# Shaping a minibinder for hydroxymyristoyl-ACP dehydratase

A phenylalanine follows a glycine and a histidine in a loop of the target, hydroxymyristoyl-ACP dehydratase from Fastidiosibacteraceae.

Target sequence: MINDHTRLPQIIHQSITQNEDEAQLELDIYFHRDLIFFKGHFENTPILPGIAQTDFVIAFAARFLEVDKKTIANIPQLKFSRVILPESTLKLCISKKPNLLTFRYIDKNNATYSNGKIKL

Starting minibinder, 68 residues: NNGEEVYIVLTDPEGDDDFVPVENEEELKRFFKEFADIIRRNYTKVEVVPKEEAKERLRKRLEKLARQ

This is the structural model for those sequences.
Amino acid sequence: MINDHTRLPQIIHQSITQNEDEAQLELDIYFHRDLIFFKGHFENTPILPGIAQTDFVIAFAARFLEVDKKTIANIPQLKFSRVILPESTLKLCISKKPNLLTFRYIDKNNATYSNGKIKL
Amino acid sequence: NNGEEVYIVLTDPEGDDDFVPVENEEELKRFFKEFADIIRRNYTKVEVVPKEEAKERLRKRLEKLARQ
Repeated sequence: MINDHTRLPQIIHQSITQNEDEAQLELDIYFHRDLIFFKGHFENTPILPGIAQTDFVIAFAARFLEVDKKTIANIPQLKFSRVILPESTLKLCISKKPNLLTFRYIDKNNATYSNGKIKL
Repeated sequence: NNGEEVYIVLTDPEGDDDFVPVENEEELKRFFKEFADIIRRNYTKVEVVPKEEAKERLRKRLEKLARQ
């Protein structure tokens, strides 16, 4: 059993659109300070590690896009552009194609924080 | 915040560090148990380092991001 309130960011809004070969999930998410990935006794600027960003994408794809976690065949390719801090809100965009997930964390100004790919 | 704090530092194939704070041995064990597959698949090096070493490496990581 996982502890959901400390392991996943809060979903504020979600939308899913579907084309013939592609499903797109858009999530507005809030990275509350209580996430286990921000834990520390004294920390000036805790940052969200890439392993957490990848874990969130996999979890949300399984929940909303019918991705089977067991079929993920390859190492996620993750690229950081900016750090994600506690109590920030970002949009996570996940696109599912038959053999590929792509994802992007962006802010309200459409600036990219992280993006990546996961082979299915 | 006393000095028992450590960080797990995960180095990816491009040499960039990822940082996870850990407060005690039980959190350390839980982290590796829970994320073993992701770590094995995404990172080339895993270290457990003191807080002050992690802070210096984090500062360098942030400087690298600012140049991109």

The structures and binding effects described here may be plausible, but all are computed and none is measured. Each mutant is compared with its parent, the best design up to that point.

## 1. What does p.Pro21Val do in the binder's second strand?

It scores below the parent. Valine generally suits strands better than proline, but neither design has a reliable pose, so contacts cannot explain the result.

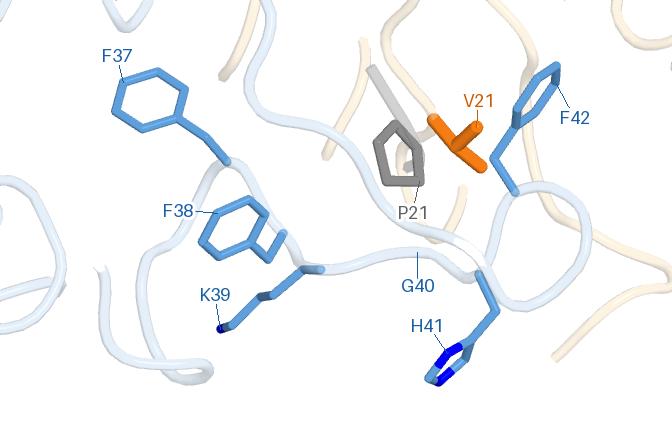
Substitution p.Pro21Val, old side chain gray and new orange, with target Phe37 through Phe42 in blue. The close-ups each come from a single predicted structure, whose polar contacts are dashed; only those that persist from model to model count as bonds in the text.

## 2. Does p.Asn1Met matter at the binder's N terminus?

Predicted binding is essentially unchanged. With either a polar amide or a hydrophobic side chain here, the binder's placement remains uncertain.

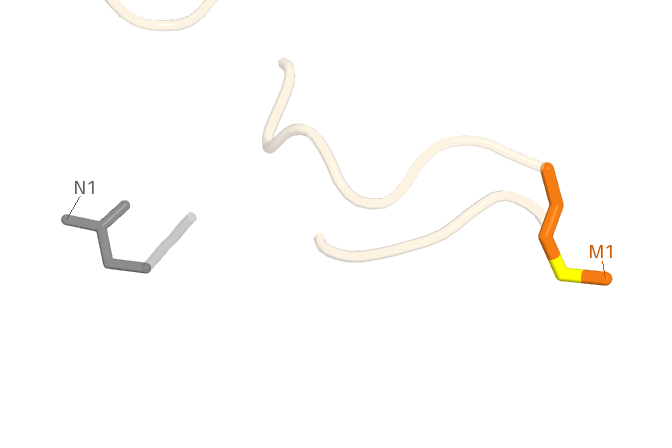
Substitution p.Asn1Met, the old binder overlaid on the new pose, with no target residue close enough to draw.

## 3. How does p.Leu10Tyr fare in the first strand?

It is computed to be unfavorable. Tyrosine is bulkier and more polar than leucine, but without a dependable pose for either design, the cause is unclear.

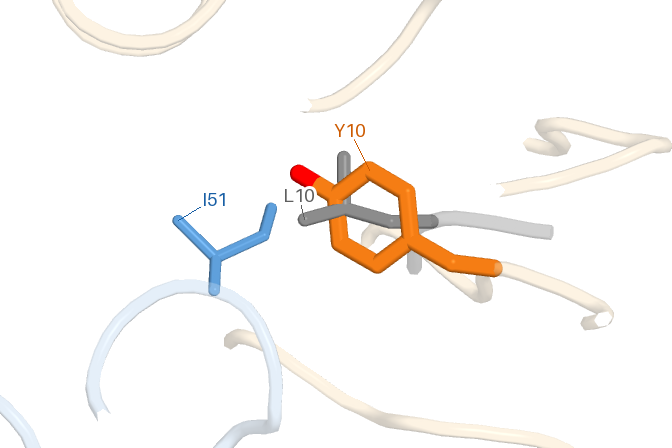
Substitution p.Leu10Tyr beside target Ile51.

## 4. What follows from p.Arg41Phe in the first helix?

It is predicted to improve binding and is carried forward. The binder now has a credible pose, with its Phe41 brushing target Ile72, Ala73, Asn74 and Ile75. This largely nonpolar loop probably suits an aromatic ring better than a charge.

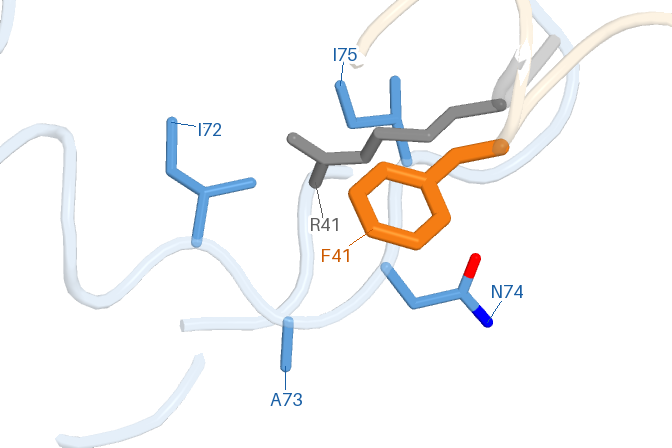
Substitution p.Arg41Phe with target Ile72 through Ile75.

## 5. What happens when p.Glu5Asp shortens a loop side chain?

The mutant scores level with the parent. Binder Glu5 rests against target Gly40, whereas aspartate finds no lasting partner, and binder Leu65 also leaves target Phe80. Neither contact appears important.

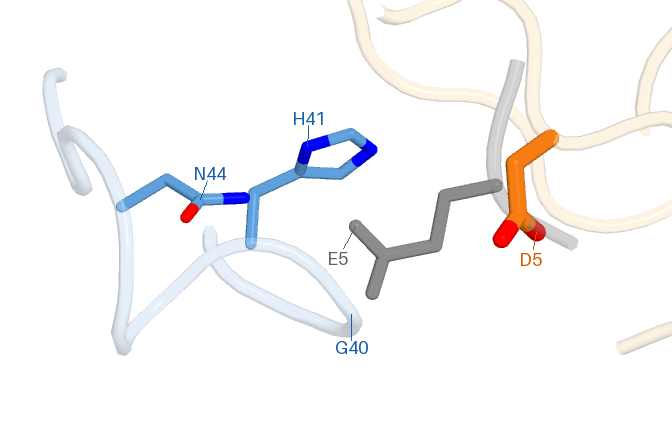
Substitution p.Glu5Asp near target Gly40, His41 and Asn44.

## 6. What does p.Pro21Val do in a binder carrying Phe41?

It scores far above the parent and is kept. Proline lies against target Lys39, Gly40 and His41, while valine meets Gly40 and Phe42. A branched, strand-favoring side chain plausibly fits well against that ring. The same substitution is unfavorable in the first mutant, so its benefit seems to depend on binder Phe41, perhaps because that residue settles the pose.

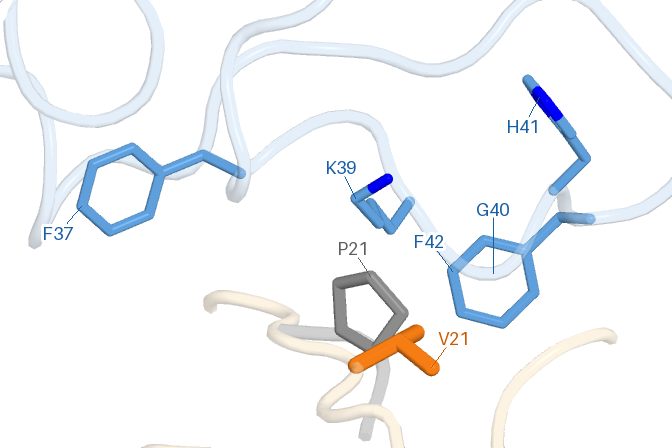
Substitution p.Pro21Val with target Phe37 and Lys39 through Phe42.

## 7. How does the added hydroxyl of p.Phe19Tyr affect the second strand?

It is predicted to impair binding. Binder Phe19 grazes target Phe42 and Pro49, but tyrosine keeps only the light touch on Pro49. The hydroxyl may be awkward in these nonpolar surroundings.

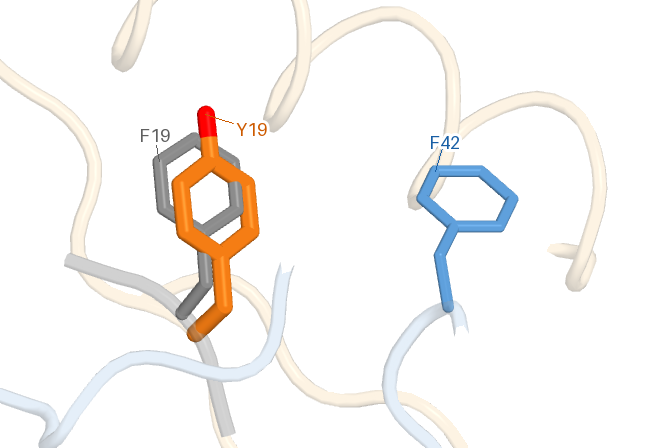
Substitution p.Phe19Tyr beside target Phe42.

## 8. What comes of p.Asn42Tyr in the first helix?

It is computed to be strongly favorable, and this mutant becomes the parent. Asparagine already contacts target Ile75 and Leu78. Tyrosine keeps both, adds Gln77 and hydrogen-bonds to the Leu78 backbone. The target strand seems to reward a broad ring with a polar tip.

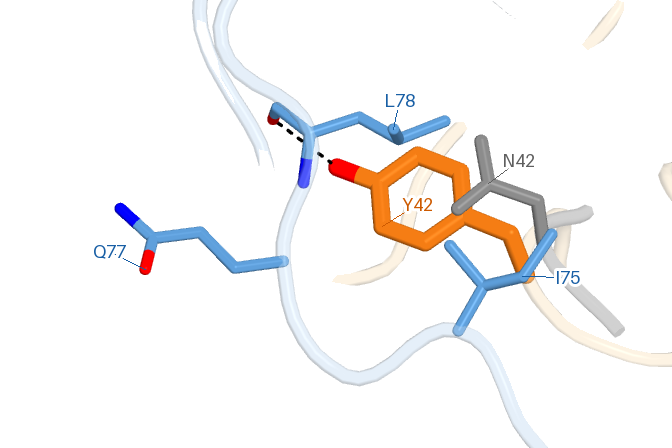
Substitution p.Asn42Tyr with target Ile75, Gln77 and Leu78.

## 9. How does p.Tyr42Gln compare at the same position?

It scores below the parent. Glutamine still touches target Ile75 and Leu78 and hydrogen-bonds to Thr54, but gives up Gln77 and the Leu78 backbone bond. Elsewhere, binder Leu10 leaves target Ile51, and binder Arg30 moves away from target Arg7. The new hydrogen bond apparently cannot replace the tyrosine's fit.

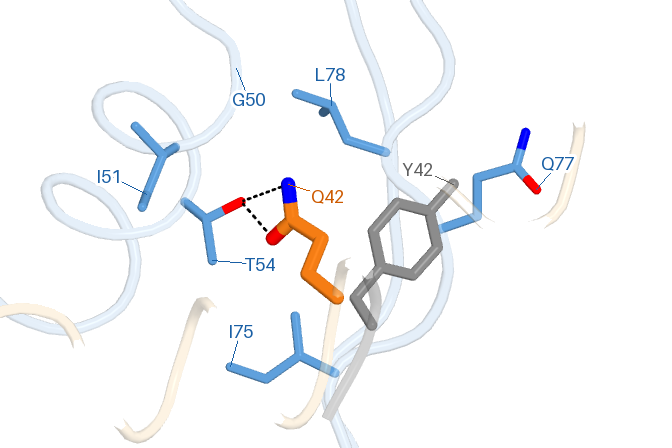
Substitution p.Tyr42Gln among target residues including Thr54, Ile75, Gln77 and Leu78.

## 10. Does the charge reversal p.Arg30Glu matter in the first helix?

It is computed to be neutral. Binder Arg30 lies against the similarly charged target Arg7, while glutamate makes no persistent contact. Any relief may be offset as binder Glu34 approaches target Asp55, another pairing of like charges.

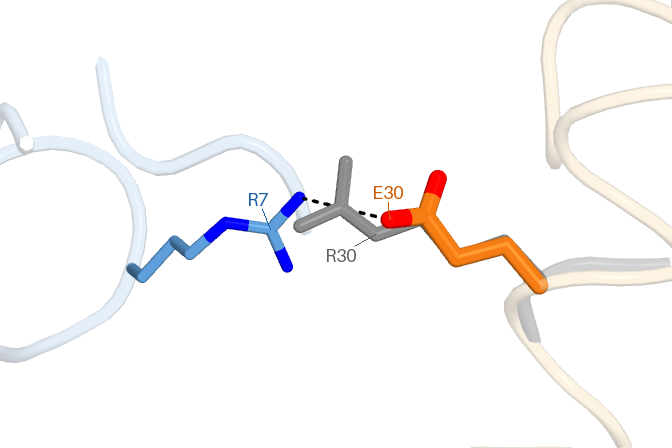
Substitution p.Arg30Glu near target Arg7.

## 11. What does p.Tyr42Leu do to the first helix's fit?

It is predicted to impair binding severely. Leucine meets target Thr54, Ile75 and Leu78, but loses Gln77 and the Leu78 backbone bond. Binder Leu10 and Arg30 lose the same neighbors as in the glutamine mutant, and binder Arg61 loses its hydrogen bond to the target Phe80 backbone. Hydrophobicity alone seems insufficient here.

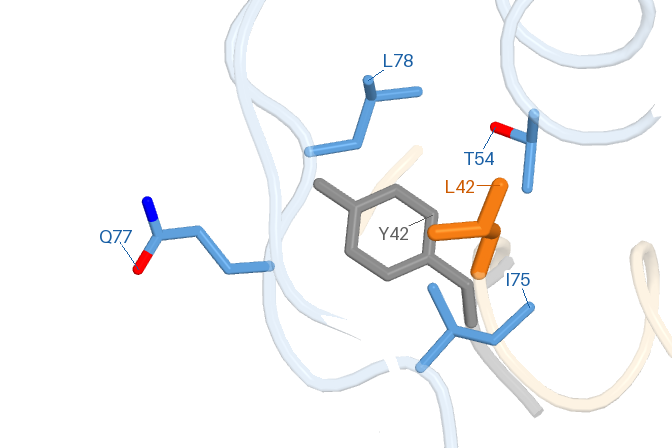
Substitution p.Tyr42Leu with target Thr54, Ile75, Gln77 and Leu78.

## 12. How does p.Lys55Glu fare in the second helix?

It scores about even with the parent. The salt bridge to target Glu43 disappears, while contact with target Phe42 persists. That charge pair probably contributes little.

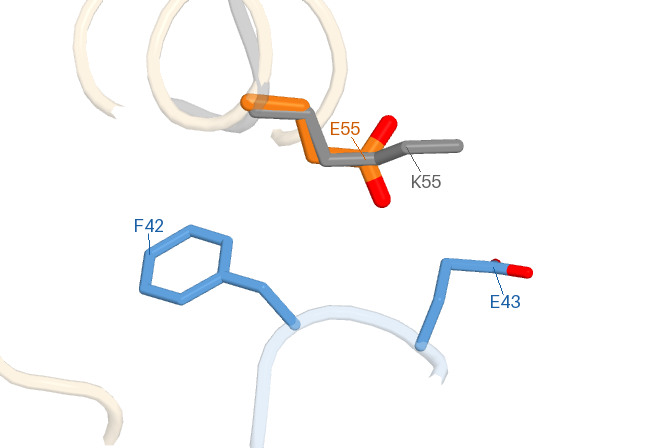
Substitution p.Lys55Glu beside target Phe42 and Glu43.

## 13. What happens when p.Val21Leu enlarges a second-strand side chain?

The change is computed to be unfavorable. In this parent, valine touches target Lys39, Gly40 and Phe42, and leucine keeps only the first two. Binder Ala54 also loses target Phe42, although binder Tyr7 gains a hydrogen bond to the target Gly40 backbone. Like proline, leucine misses the ring, suggesting that valine's shape matters.

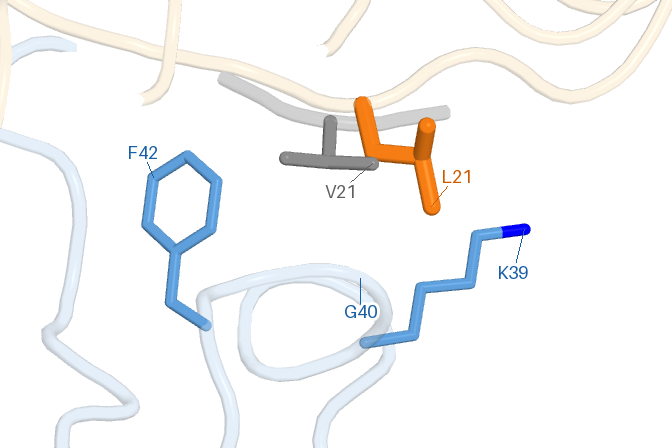
Substitution p.Val21Leu with target Lys39, Gly40 and Phe42.

## 14. Does removing a loop charge with p.Glu14Asn matter?

Predicted binding holds steady. Neither side chain stays in contact with the target, which probably explains the indifference.

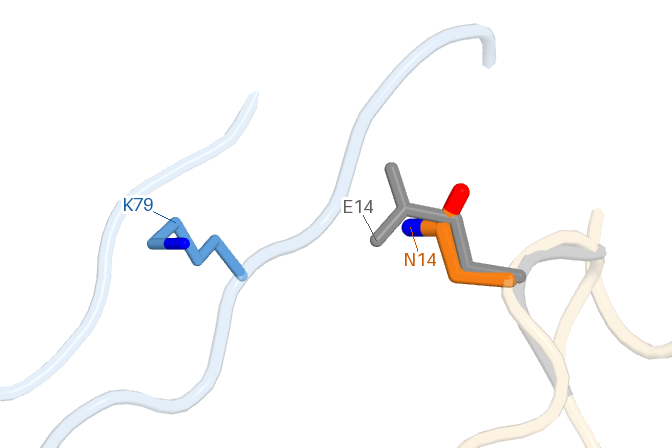
Substitution p.Glu14Asn near target Lys79.

## 15. What about p.Arg59Lys in the second helix?

The mutant scores much like the parent. The positive charge is preserved, and neither residue engages the target consistently.

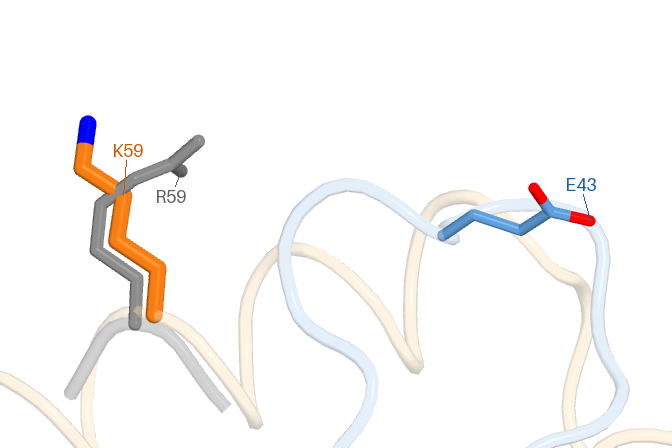
Substitution p.Arg59Lys near target Glu43.

## 16. What does p.Lys51Arg do earlier in that helix?

Its computed effect is negligible. Lysine skims target His41, whereas arginine forms a salt bridge with target Glu43. As at binder position 55, pairing with this glutamate seems to count for little, perhaps because water competes for the charges.

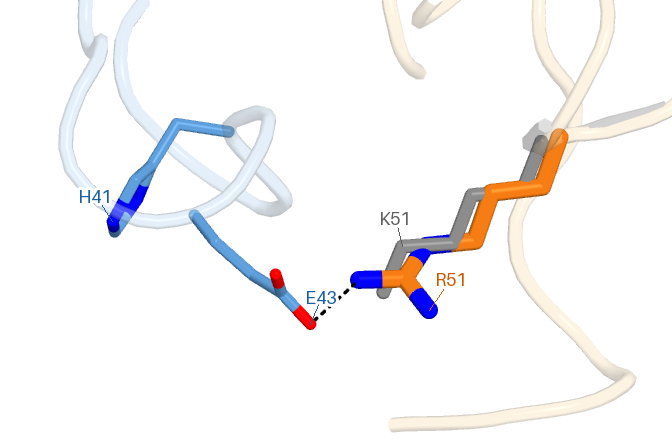
Substitution p.Lys51Arg with target His41 and Glu43.

## 17. What is the effect of p.Phe35Asn in the first helix?

The mutant scores far below the parent. Binder Phe35 nestles against target Phe37, Ile51 and Asp55, and with asparagine the binder can no longer be placed reliably. A small amide probably cannot fill this mostly hydrophobic space.

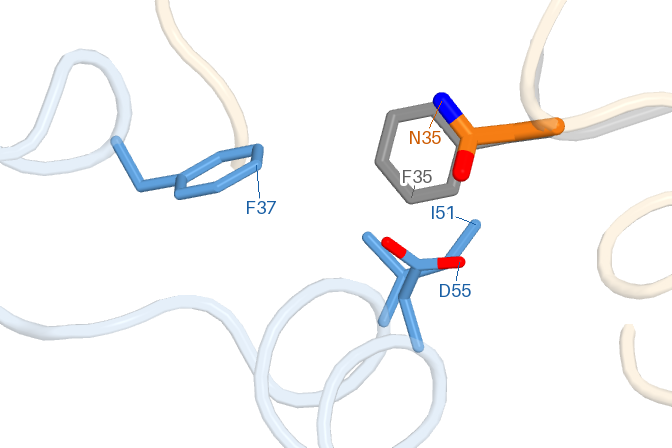
Substitution p.Phe35Asn, overlaid on the parent's pose, with target Phe37, Ile51 and Asp55.

## 18. How does the isomer swap p.Ile39Leu fare one turn along?

It is computed to be strongly unfavorable. Both residues touch target Ile51, so the local contacts do not explain the drop. Binder Val21 loses target Phe42, hinting that altered branching shifts the binder's seating.

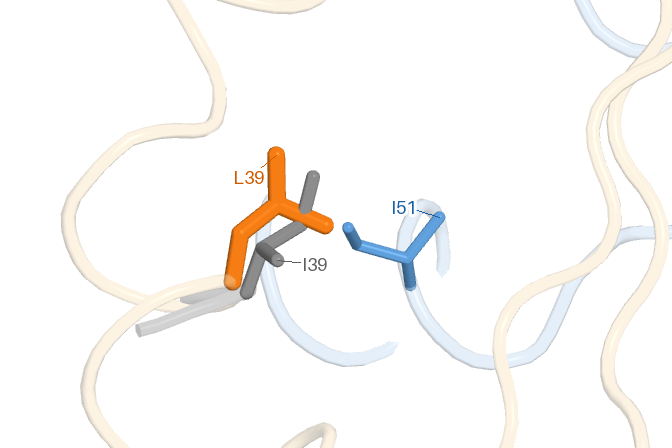
Substitution p.Ile39Leu beside target Ile51.

## Which design comes out best?

The best carries p.Pro21Val + p.Arg41Phe + p.Asn42Tyr. It scores far above the starting design, and its interface is predicted with confidence.

Final sequence: NNGEEVYIVLTDPEGDDDFVVVENEEELKRFFKEFADIIRFYYTKVEVVPKEEAKERLRKRLEKLARQ

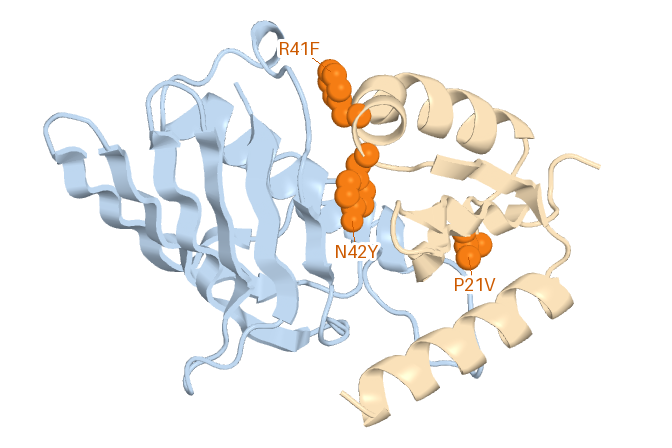
The final complex, target pale blue and binder pale orange, with side chains that differ from the start as orange spheres.

## What does this target want from a binder?

The predictions favor closely fitted, mostly hydrophobic side chains. On the binder's first helix, these are Phe35 and Ile39 against target Ile51, Phe41 along the target loop from Ile72 to Ile75, and Tyr42 hydrogen-bonded to the target Leu78 backbone. On the second strand, they favor compact Val21 against target Phe42, once binder Phe41 is present. Binder Asp18 bonds to the backbone of target Gly50 and Ile51, and binder Ile38 lies along the same target helix, though no mutant tests either.

Charge pairs with target Glu43 and the substitutions tried in binder loops make little predicted difference. The predictions argue against a small polar residue at binder position 35, an added hydroxyl at 19, glutamine or leucine in place of Tyr42, and leucine in place of the beta-branched residues at 21 and 39.